# Mutating a minibinder against nucleoid-associated protein C0440_02105

The target is C0440_02105, a nucleoid-associated protein from Pseudomonadota. The binding site combines a helical surface, rich in acidic and nonpolar residues, with a glycine-rich loop. All structures and binding outcomes here come from computation rather than measurement.

Target sequence: MKQLTQMLQQAQKMQQKMEEAQQKLESVSVEGKSGGGLVTVQMTAKGFVQKITVDPSLITPEDKEILEDLLVTALNDAKEKADAATSEEMSKASSGMNMPSGFKLPF

Starting binder, 76 residues: SAALLIDAGEALAREHPSVRPKAEELIEAIRRNRSREALKEFRVRLRAILREGRENARRERERRLRRASGGSPPHQ

A model of the two together, with the target as the first chain:
């Protein structure tokens, strides 16, 4: 009885920490780049795109396809950085806890 | 413009080492011939090198993720 109650309390604390980490991720942003900064993407760790910037020199019909490829590259770069930031925040949230053996995070 | 393509090529060489020789070769070709006709062909070449660099980076990331998640011992 006492050990089960303690495990339930630890699970509730873990759920609360995870919810706090999830909310924090909405305020964590990363920057994806391509072409040495000709295209940049600002993105939250949760993957919400906040801003895209494009160097004016790319705004020509001749460079349309280069712009499109640079956009893909910058967006993928931002996504990789967002995933890394998410992993780091979740690692911080779980590393400070005394978790029961076999307990798994739901992500 | 030729300057834009050179800048993009230099960034590509830095950002994707797997295609650096191709990017450097293209940059030199642009410096030697900046005609409008040549620049059209150089845009096509630059785009192809960009796509190759991006694909190589994706494959390398997949290899690293498989190694990290598939670190299970081989079947014994």
């Amino acid at each position: 009885m006492k050990q089960l109650t303690q495990m339930l309390q630890q699970a509730q604390k873990m759920q609360q920490k995870m919810e706090e980490a999830q909310q924090k991720l909405e305020s964590v942003s990363v920057e994806g780049k391509s072409g040495g900064g000709l295209v940049t993407v600002q993105m939250t760790a949760k993957g919400f795109v906040q801003k895209i910037t494009v160097d004016p020199s790319l705004i020509t019909p001749e460079d349309k396809e280069i712009l499109e490829d640079l956009l893909v590259t910058a967006l993928n770069d931002a996504k990789e950085k967002a995933d890394a930031a998410t992993s780091e925040e979740m690692s911080k949230a779980s590393s400070g806890m005394n978790m029961p053996s076999g307990f798994k995070l739901p992500f | 413009s030729a300057a834009l393509l050179i800048d993009a090529g230099e960034a590509l060489a830095r950002e994707h080492p797997s295609v650096r020789p191709k990017a450097e070769e293209l940059i030199e070709a642009i410096r030697r011939n900046r005609s409008r006709e040549a620049l059209k062909e150089f845009r096509v070449r630059l785009r192809a090198i960009l796509r190759e660099g991006r694909e190589n980076a994706r494959r390398e990331r997949e290899r690293r993720l498989r190694r990290a998640s598939g670190g299970s011992p081989p079947h014994q």

The binder meets the target through helices 1 and 3. Each mutant is made from, and compared with, the current lead: the best design so far.

1. Q: Binder Glu15, on helix 1, rests against target Ser34 and hydrogen-bonds to the loop backbone at Gly35 and Gly36. Does binding get worse or better with p.Glu15Gln? A: Worse, the prediction says, so Glu15 stays. No reliable bound arrangement emerges. Glutamine is similar in size but neutral, which suggests that the negative charge matters.

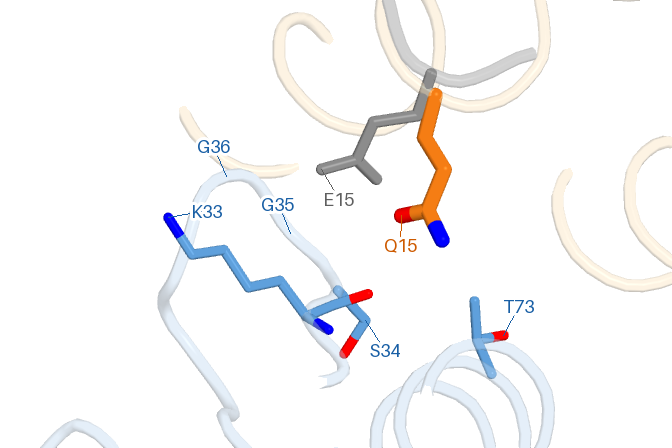
The p.Glu15Gln mutant overlaid on the earlier pose, with the old side chain gray, the new one orange, and target residues including Ser34, Gly35 and Gly36 blue. Throughout, dashed lines are the polar contacts of just the one model drawn; the text goes by what most predictions agree on, which may be fewer bonds.

2. Q: Binder Leu50, on helix 3, sits against target Leu70. Does p.Leu50Lys strengthen binding? A: No, predicted binding gets weaker, and the mutation is dropped. The mutant cannot be placed with confidence. Burying a charge against a leucine is probably costly, even on an acidic target.

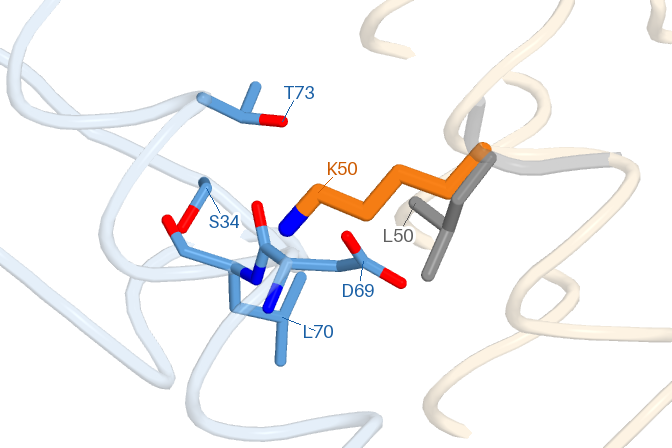
The p.Leu50Lys mutant overlaid on the earlier pose, near target Asp69, Leu70 and Thr73.

3. Q: Binder Arg61, on helix 3, lies against target Glu80 and forms salt bridges with it and Asp83. Is the binder worse than the current lead after p.Arg61Tyr? A: No, it is predicted to bind better and becomes the current lead. Tyr61 still touches Glu80 and hydrogen-bonds to Asp83. Its rigid ring may offer a firmer contact surface while its hydroxyl preserves a polar link.

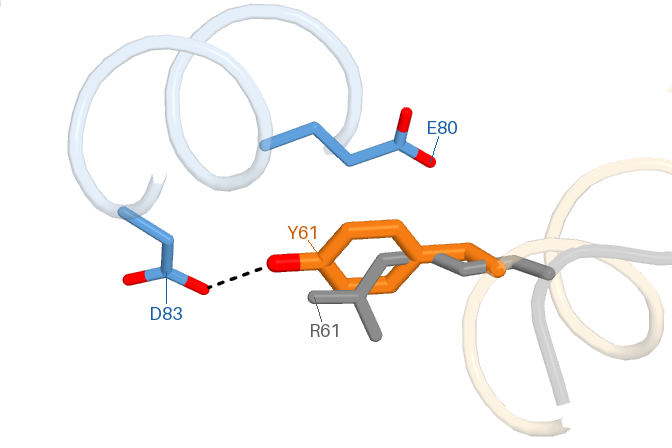
Binder p.Arg61Tyr with target Glu80 and Asp83.

4. Q: Binder Arg66, further along helix 3, makes no lasting contact with the target. What's the likely effect of p.Arg66Phe? A: No real change in predicted binding, so the current lead stands. Phenylalanine finds no steady partner either, presumably because this position lies outside the interface.

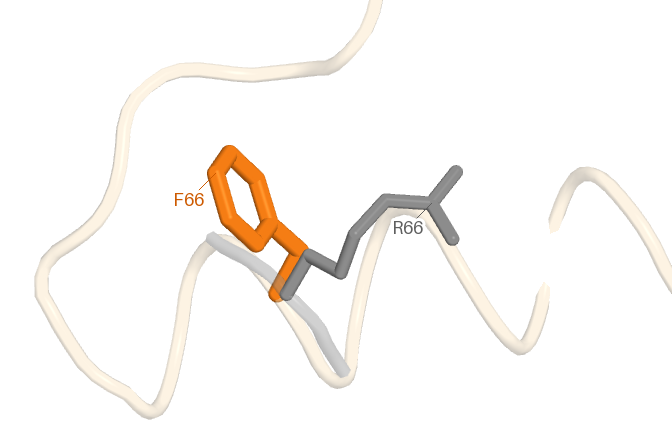
Binder p.Arg66Phe, with no target residue close enough to draw.

5. Q: Binder Arg54, on helix 3, holds target Asp69 through a salt bridge and a backbone hydrogen bond, and lies across Val72 and Thr73. Is binding better after p.Arg54Gly, or not? A: It is predicted to be far worse, and Arg54 stays. No convincing complex results. Glycine removes the side chain behind all those contacts and may also loosen the helix.

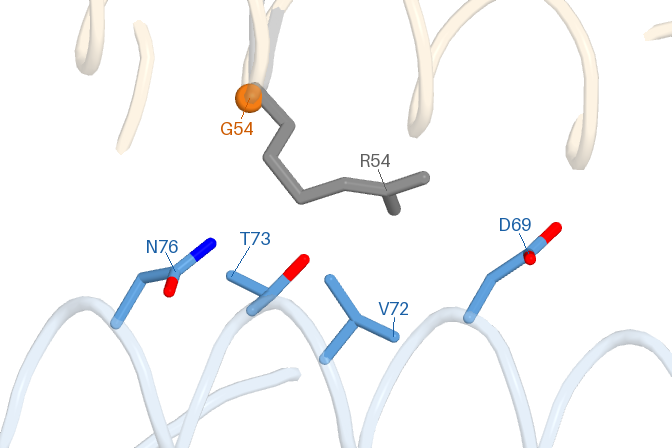
Binder p.Arg54Gly with target Asp69, Val72, Thr73 and Asn76.

6. Q: Binder Arg47, on helix 3, touches target Glu65 and Ile66 and forms salt bridges with Glu65 and Asp69. Does binding get worse or better with p.Arg47His? A: Much worse, by prediction, so the mutation is discarded. The binder's placement becomes uncertain. Histidine is shorter and mostly neutral, so it probably cannot bridge the two acids.

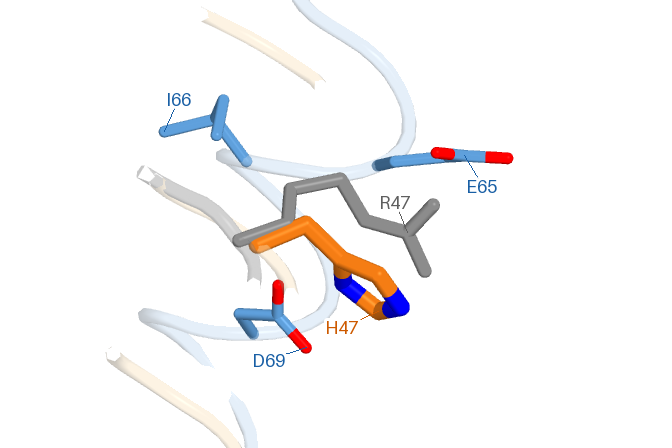
Binder p.Arg47His with target Glu65, Ile66 and Asp69.

7. Q: Binder Glu15 still touches target Ser34 and hydrogen-bonds to the backbone of Gly35 and Gly36. Does p.Glu15Thr strengthen binding? A: No, computed binding is far weaker, and Glu15 is kept. The mutant has no well-defined fit. Threonine lacks the negative charge that may suit this loop, and its branched shape is less comfortable in a helix.

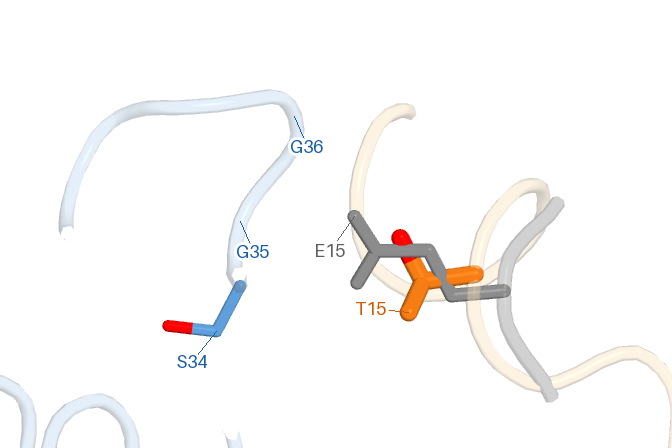
The p.Glu15Thr mutant overlaid on the earlier pose, beside target Ser34, Gly35 and Gly36.

8. Q: Binder Arg54 pairs polar bonds to target Asp69 with packing against Val72 and Thr73. Is the binder worse after p.Arg54Phe? A: Yes, it is expected to bind far worse, leaving the current lead unchanged. No dependable pose is found. The ring supplies bulk but neither a charge nor a hydrogen-bond donor for Asp69, so size alone appears insufficient.

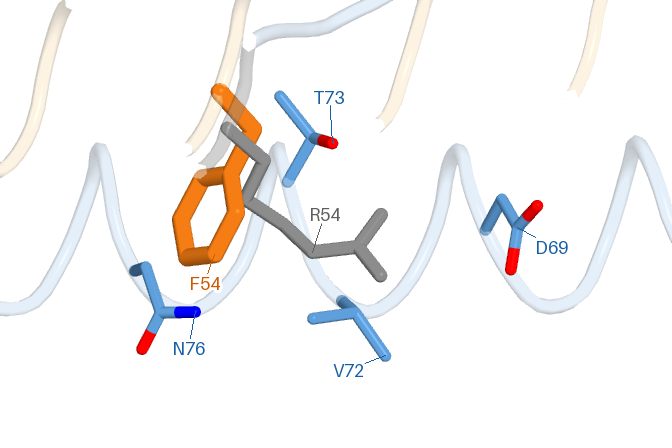
Binder p.Arg54Phe with target Asp69, Val72, Thr73 and Asn76.

9. Q: Binder Leu50 makes a nonpolar contact with target Leu70. What's the likely effect of p.Leu50Ile? A: A predicted gain in binding, so Ile50 joins Tyr61 in the current lead. Isoleucine touches Asp69 as well as Leu70, and binder Glu15 now also nestles against target Gly35. Branching closer to the backbone seems to fit this spot better while keeping it hydrophobic.

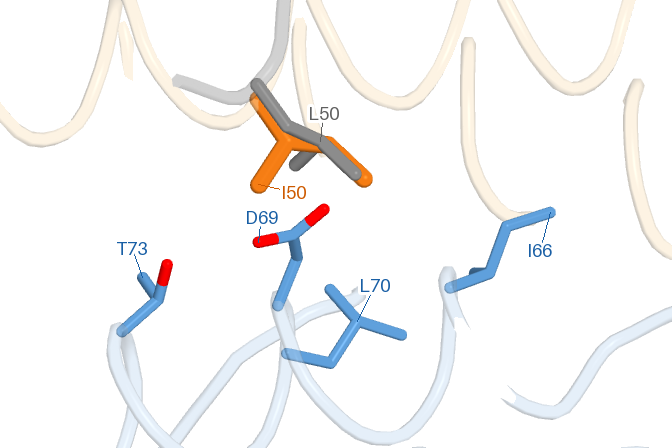
Binder p.Leu50Ile with target Ile66, Asp69, Leu70 and Thr73.

10. Q: Binder Tyr61 leans on target Glu80 and hydrogen-bonds to Asp83. Is binding better after the reversal p.Tyr61Arg, or not? A: Modelled binding is far worse, so Tyr61 stays. Arginine touches Glu80 and forms a salt bridge with it, but the Asp83 link disappears, as does binder Glu15's packing against target Gly35. Tyrosine's shape and hydroxyl apparently matter more here than an opposite charge.

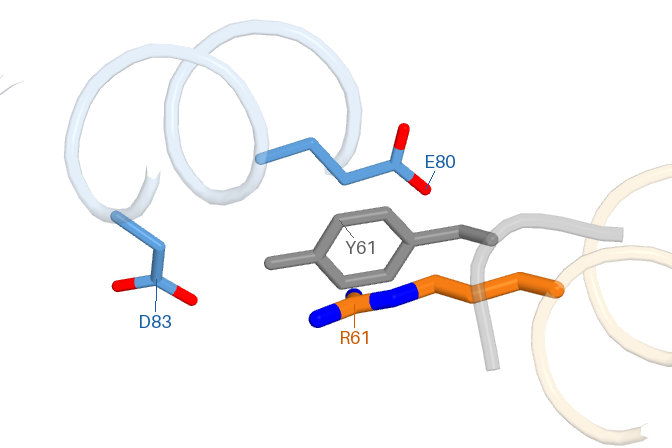
Binder p.Tyr61Arg with target Glu80 and Asp83.

11. Q: Binder Arg54 retains its contacts with target Asp69, Val72 and Thr73, and here also hydrogen-bonds to Thr73. Does binding get worse or better with p.Arg54Met? A: Far worse in the prediction, and arginine is retained. Methionine still covers Val72 and Thr73 but makes none of the polar bonds. Binder Glu15 and Ile50 also lose their packing against target Gly35 and Leu70, respectively. Together with the glycine and phenylalanine mutants, this points to a need for arginine's charged, hydrogen-bonding tip.

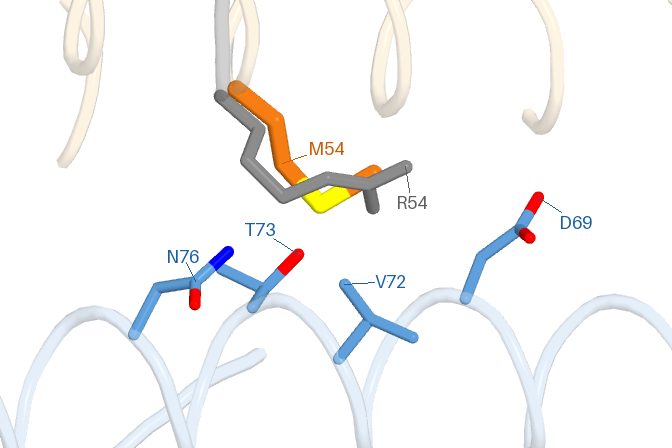
Binder p.Arg54Met with target Asp69, Val72, Thr73 and Asn76.

12. Q: Binder Ala8, on helix 1, only grazes target Leu38. Does p.Ala8Ile strengthen binding? A: Yes, predicted binding strengthens, and this mutant becomes the current lead. Ile8 settles against Leu38, while binder Leu4 gives up that contact and Glu15 no longer presses on target Gly35. The larger nonpolar side chain probably fills space that alanine leaves open, outweighing those losses.

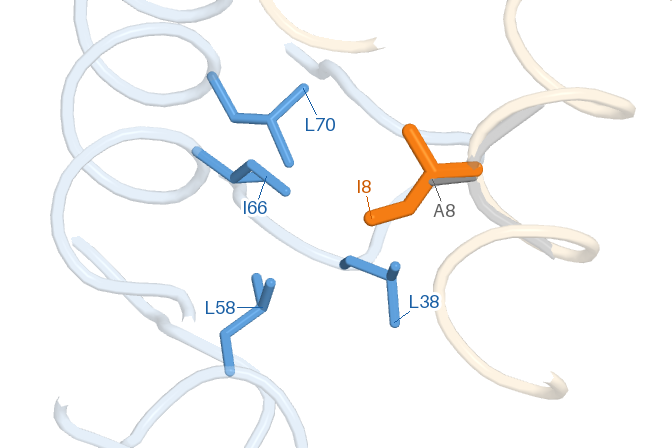
Binder p.Ala8Ile with target Leu38, Leu58, Ile66 and Leu70.

13. Q: Binder Glu15 now holds the target through hydrogen bonds to the Gly35 and Gly36 backbone. Is the binder worse after p.Glu15Leu? A: Yes, its computed binding is much worse, so the mutant is set aside. Leucine contacts target Asp69 instead of the loop. Binder Leu4 loses target Ser57, and binder Arg54 loses its hydrogen bonds to Thr73 and the Asp69 backbone. A nonpolar side chain seems unable to hold the loop, letting the interface shift.

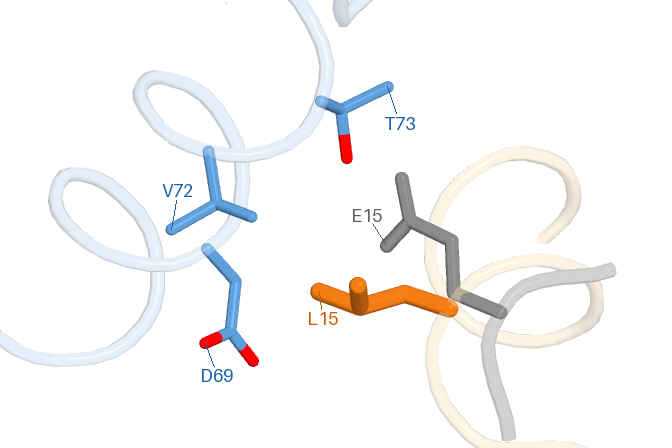
Binder p.Glu15Leu, with the old binder overlaid on the new pose, near target Asp69, Val72 and Thr73.

14. Q: Binder Ala11, on helix 1, sits against target Gly35. What's the likely effect of p.Ala11Gly? A: Little change in predicted binding, and Ala11 stays. Glycine just brushes Gly35 and Gly36, while binder Glu15 regains contact with target Ser34. The methyl group may contribute little, or the regained contact may offset its loss.

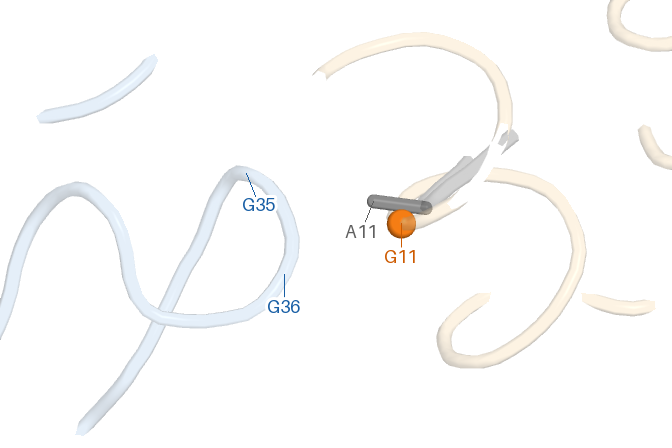
Binder p.Ala11Gly with target Gly35 and Gly36.

15. Q: Binder Glu15 hydrogen-bonds to the target backbone at Gly35 and Gly36. Is binding better after p.Glu15Asp, or not? A: It is predicted to be about the same, so the current lead keeps glutamate. The shorter aspartate only skims Gly36, without those hydrogen bonds, so the contacts do not explain the result. Since glutamine, threonine and leucine all fare worse, negative charge may count for more than the exact bonds.

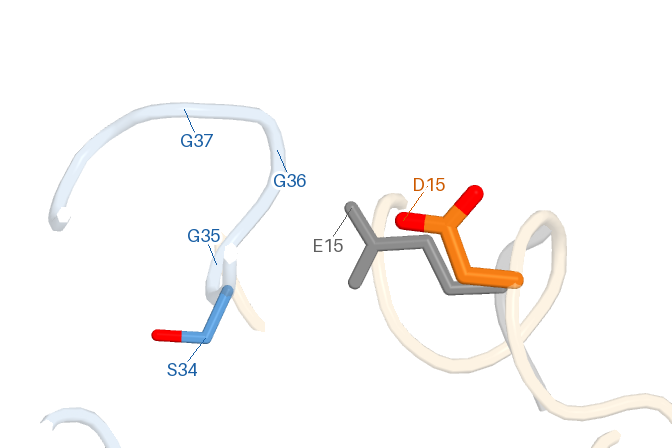
Binder p.Glu15Asp with target Ser34, Gly35, Gly36 and Gly37.

16. Q: Binder Ala57, on helix 3, scarcely reaches target Glu80. Does binding get worse or better with p.Ala57Tyr? A: Worse, as modelled, and Ala57 stays. Tyrosine lies against Glu80 and hydrogen-bonds to it. Elsewhere, binder Glu15 and Arg54 lose hydrogen bonds to target Gly35 and Thr73, respectively, and binder Arg47 loses its salt bridge to target Asp69. The bulky ring may gain its contact by nudging the binder out of position.

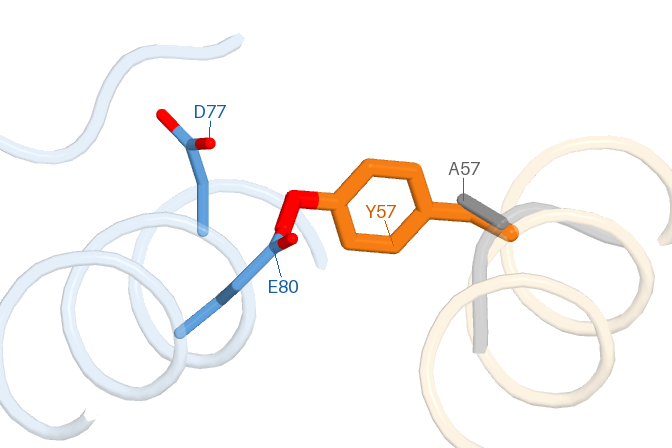
Binder p.Ala57Tyr with target Asp77 and Glu80.

The best design is mutant 12, carrying p.Ala8Ile/p.Leu50Ile/p.Arg61Tyr. It is predicted to bind far better than the start, with a confidently modelled interface.

Final sequence: SAALLIDIGEALAREHPSVRPKAEELIEAIRRNRSREALKEFRVRLRAIIREGRENARREYERRLRRASGGSPPHQ

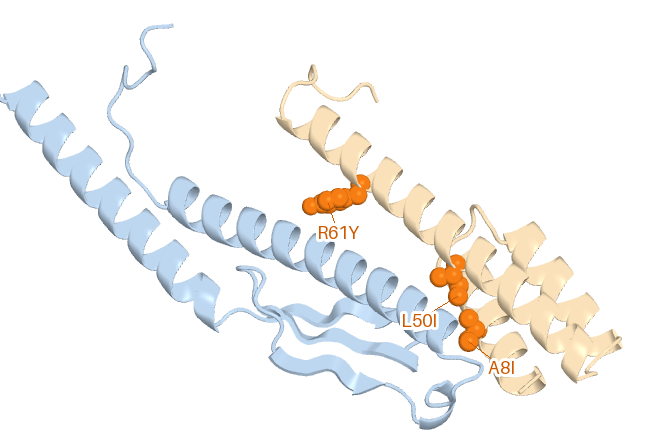
The final complex, with the target pale blue, the binder pale orange, and the side chains changed by p.Ala8Ile/p.Leu50Ile/p.Arg61Tyr as orange spheres.

On binder helix 3, the predictions favor arginines at 47 and 54, facing the acidic patch of target Glu65 and Asp69. Binder Arg43 and Arg51 add salt bridges, though no mutant tests them. Position 50 prefers nonpolar isoleucine against target Leu70, and position 61 prefers tyrosine to arginine beside target Glu80 and Asp83.

On helix 1, the predictions favor isoleucine at 8 against target Leu38, and either glutamate or aspartate at 15 by the glycine-rich loop. Position 11 accepts alanine or glycine. They argue against neutral replacements at 15, 47 and 54, lysine at 50, and a bulky tyrosine at 57.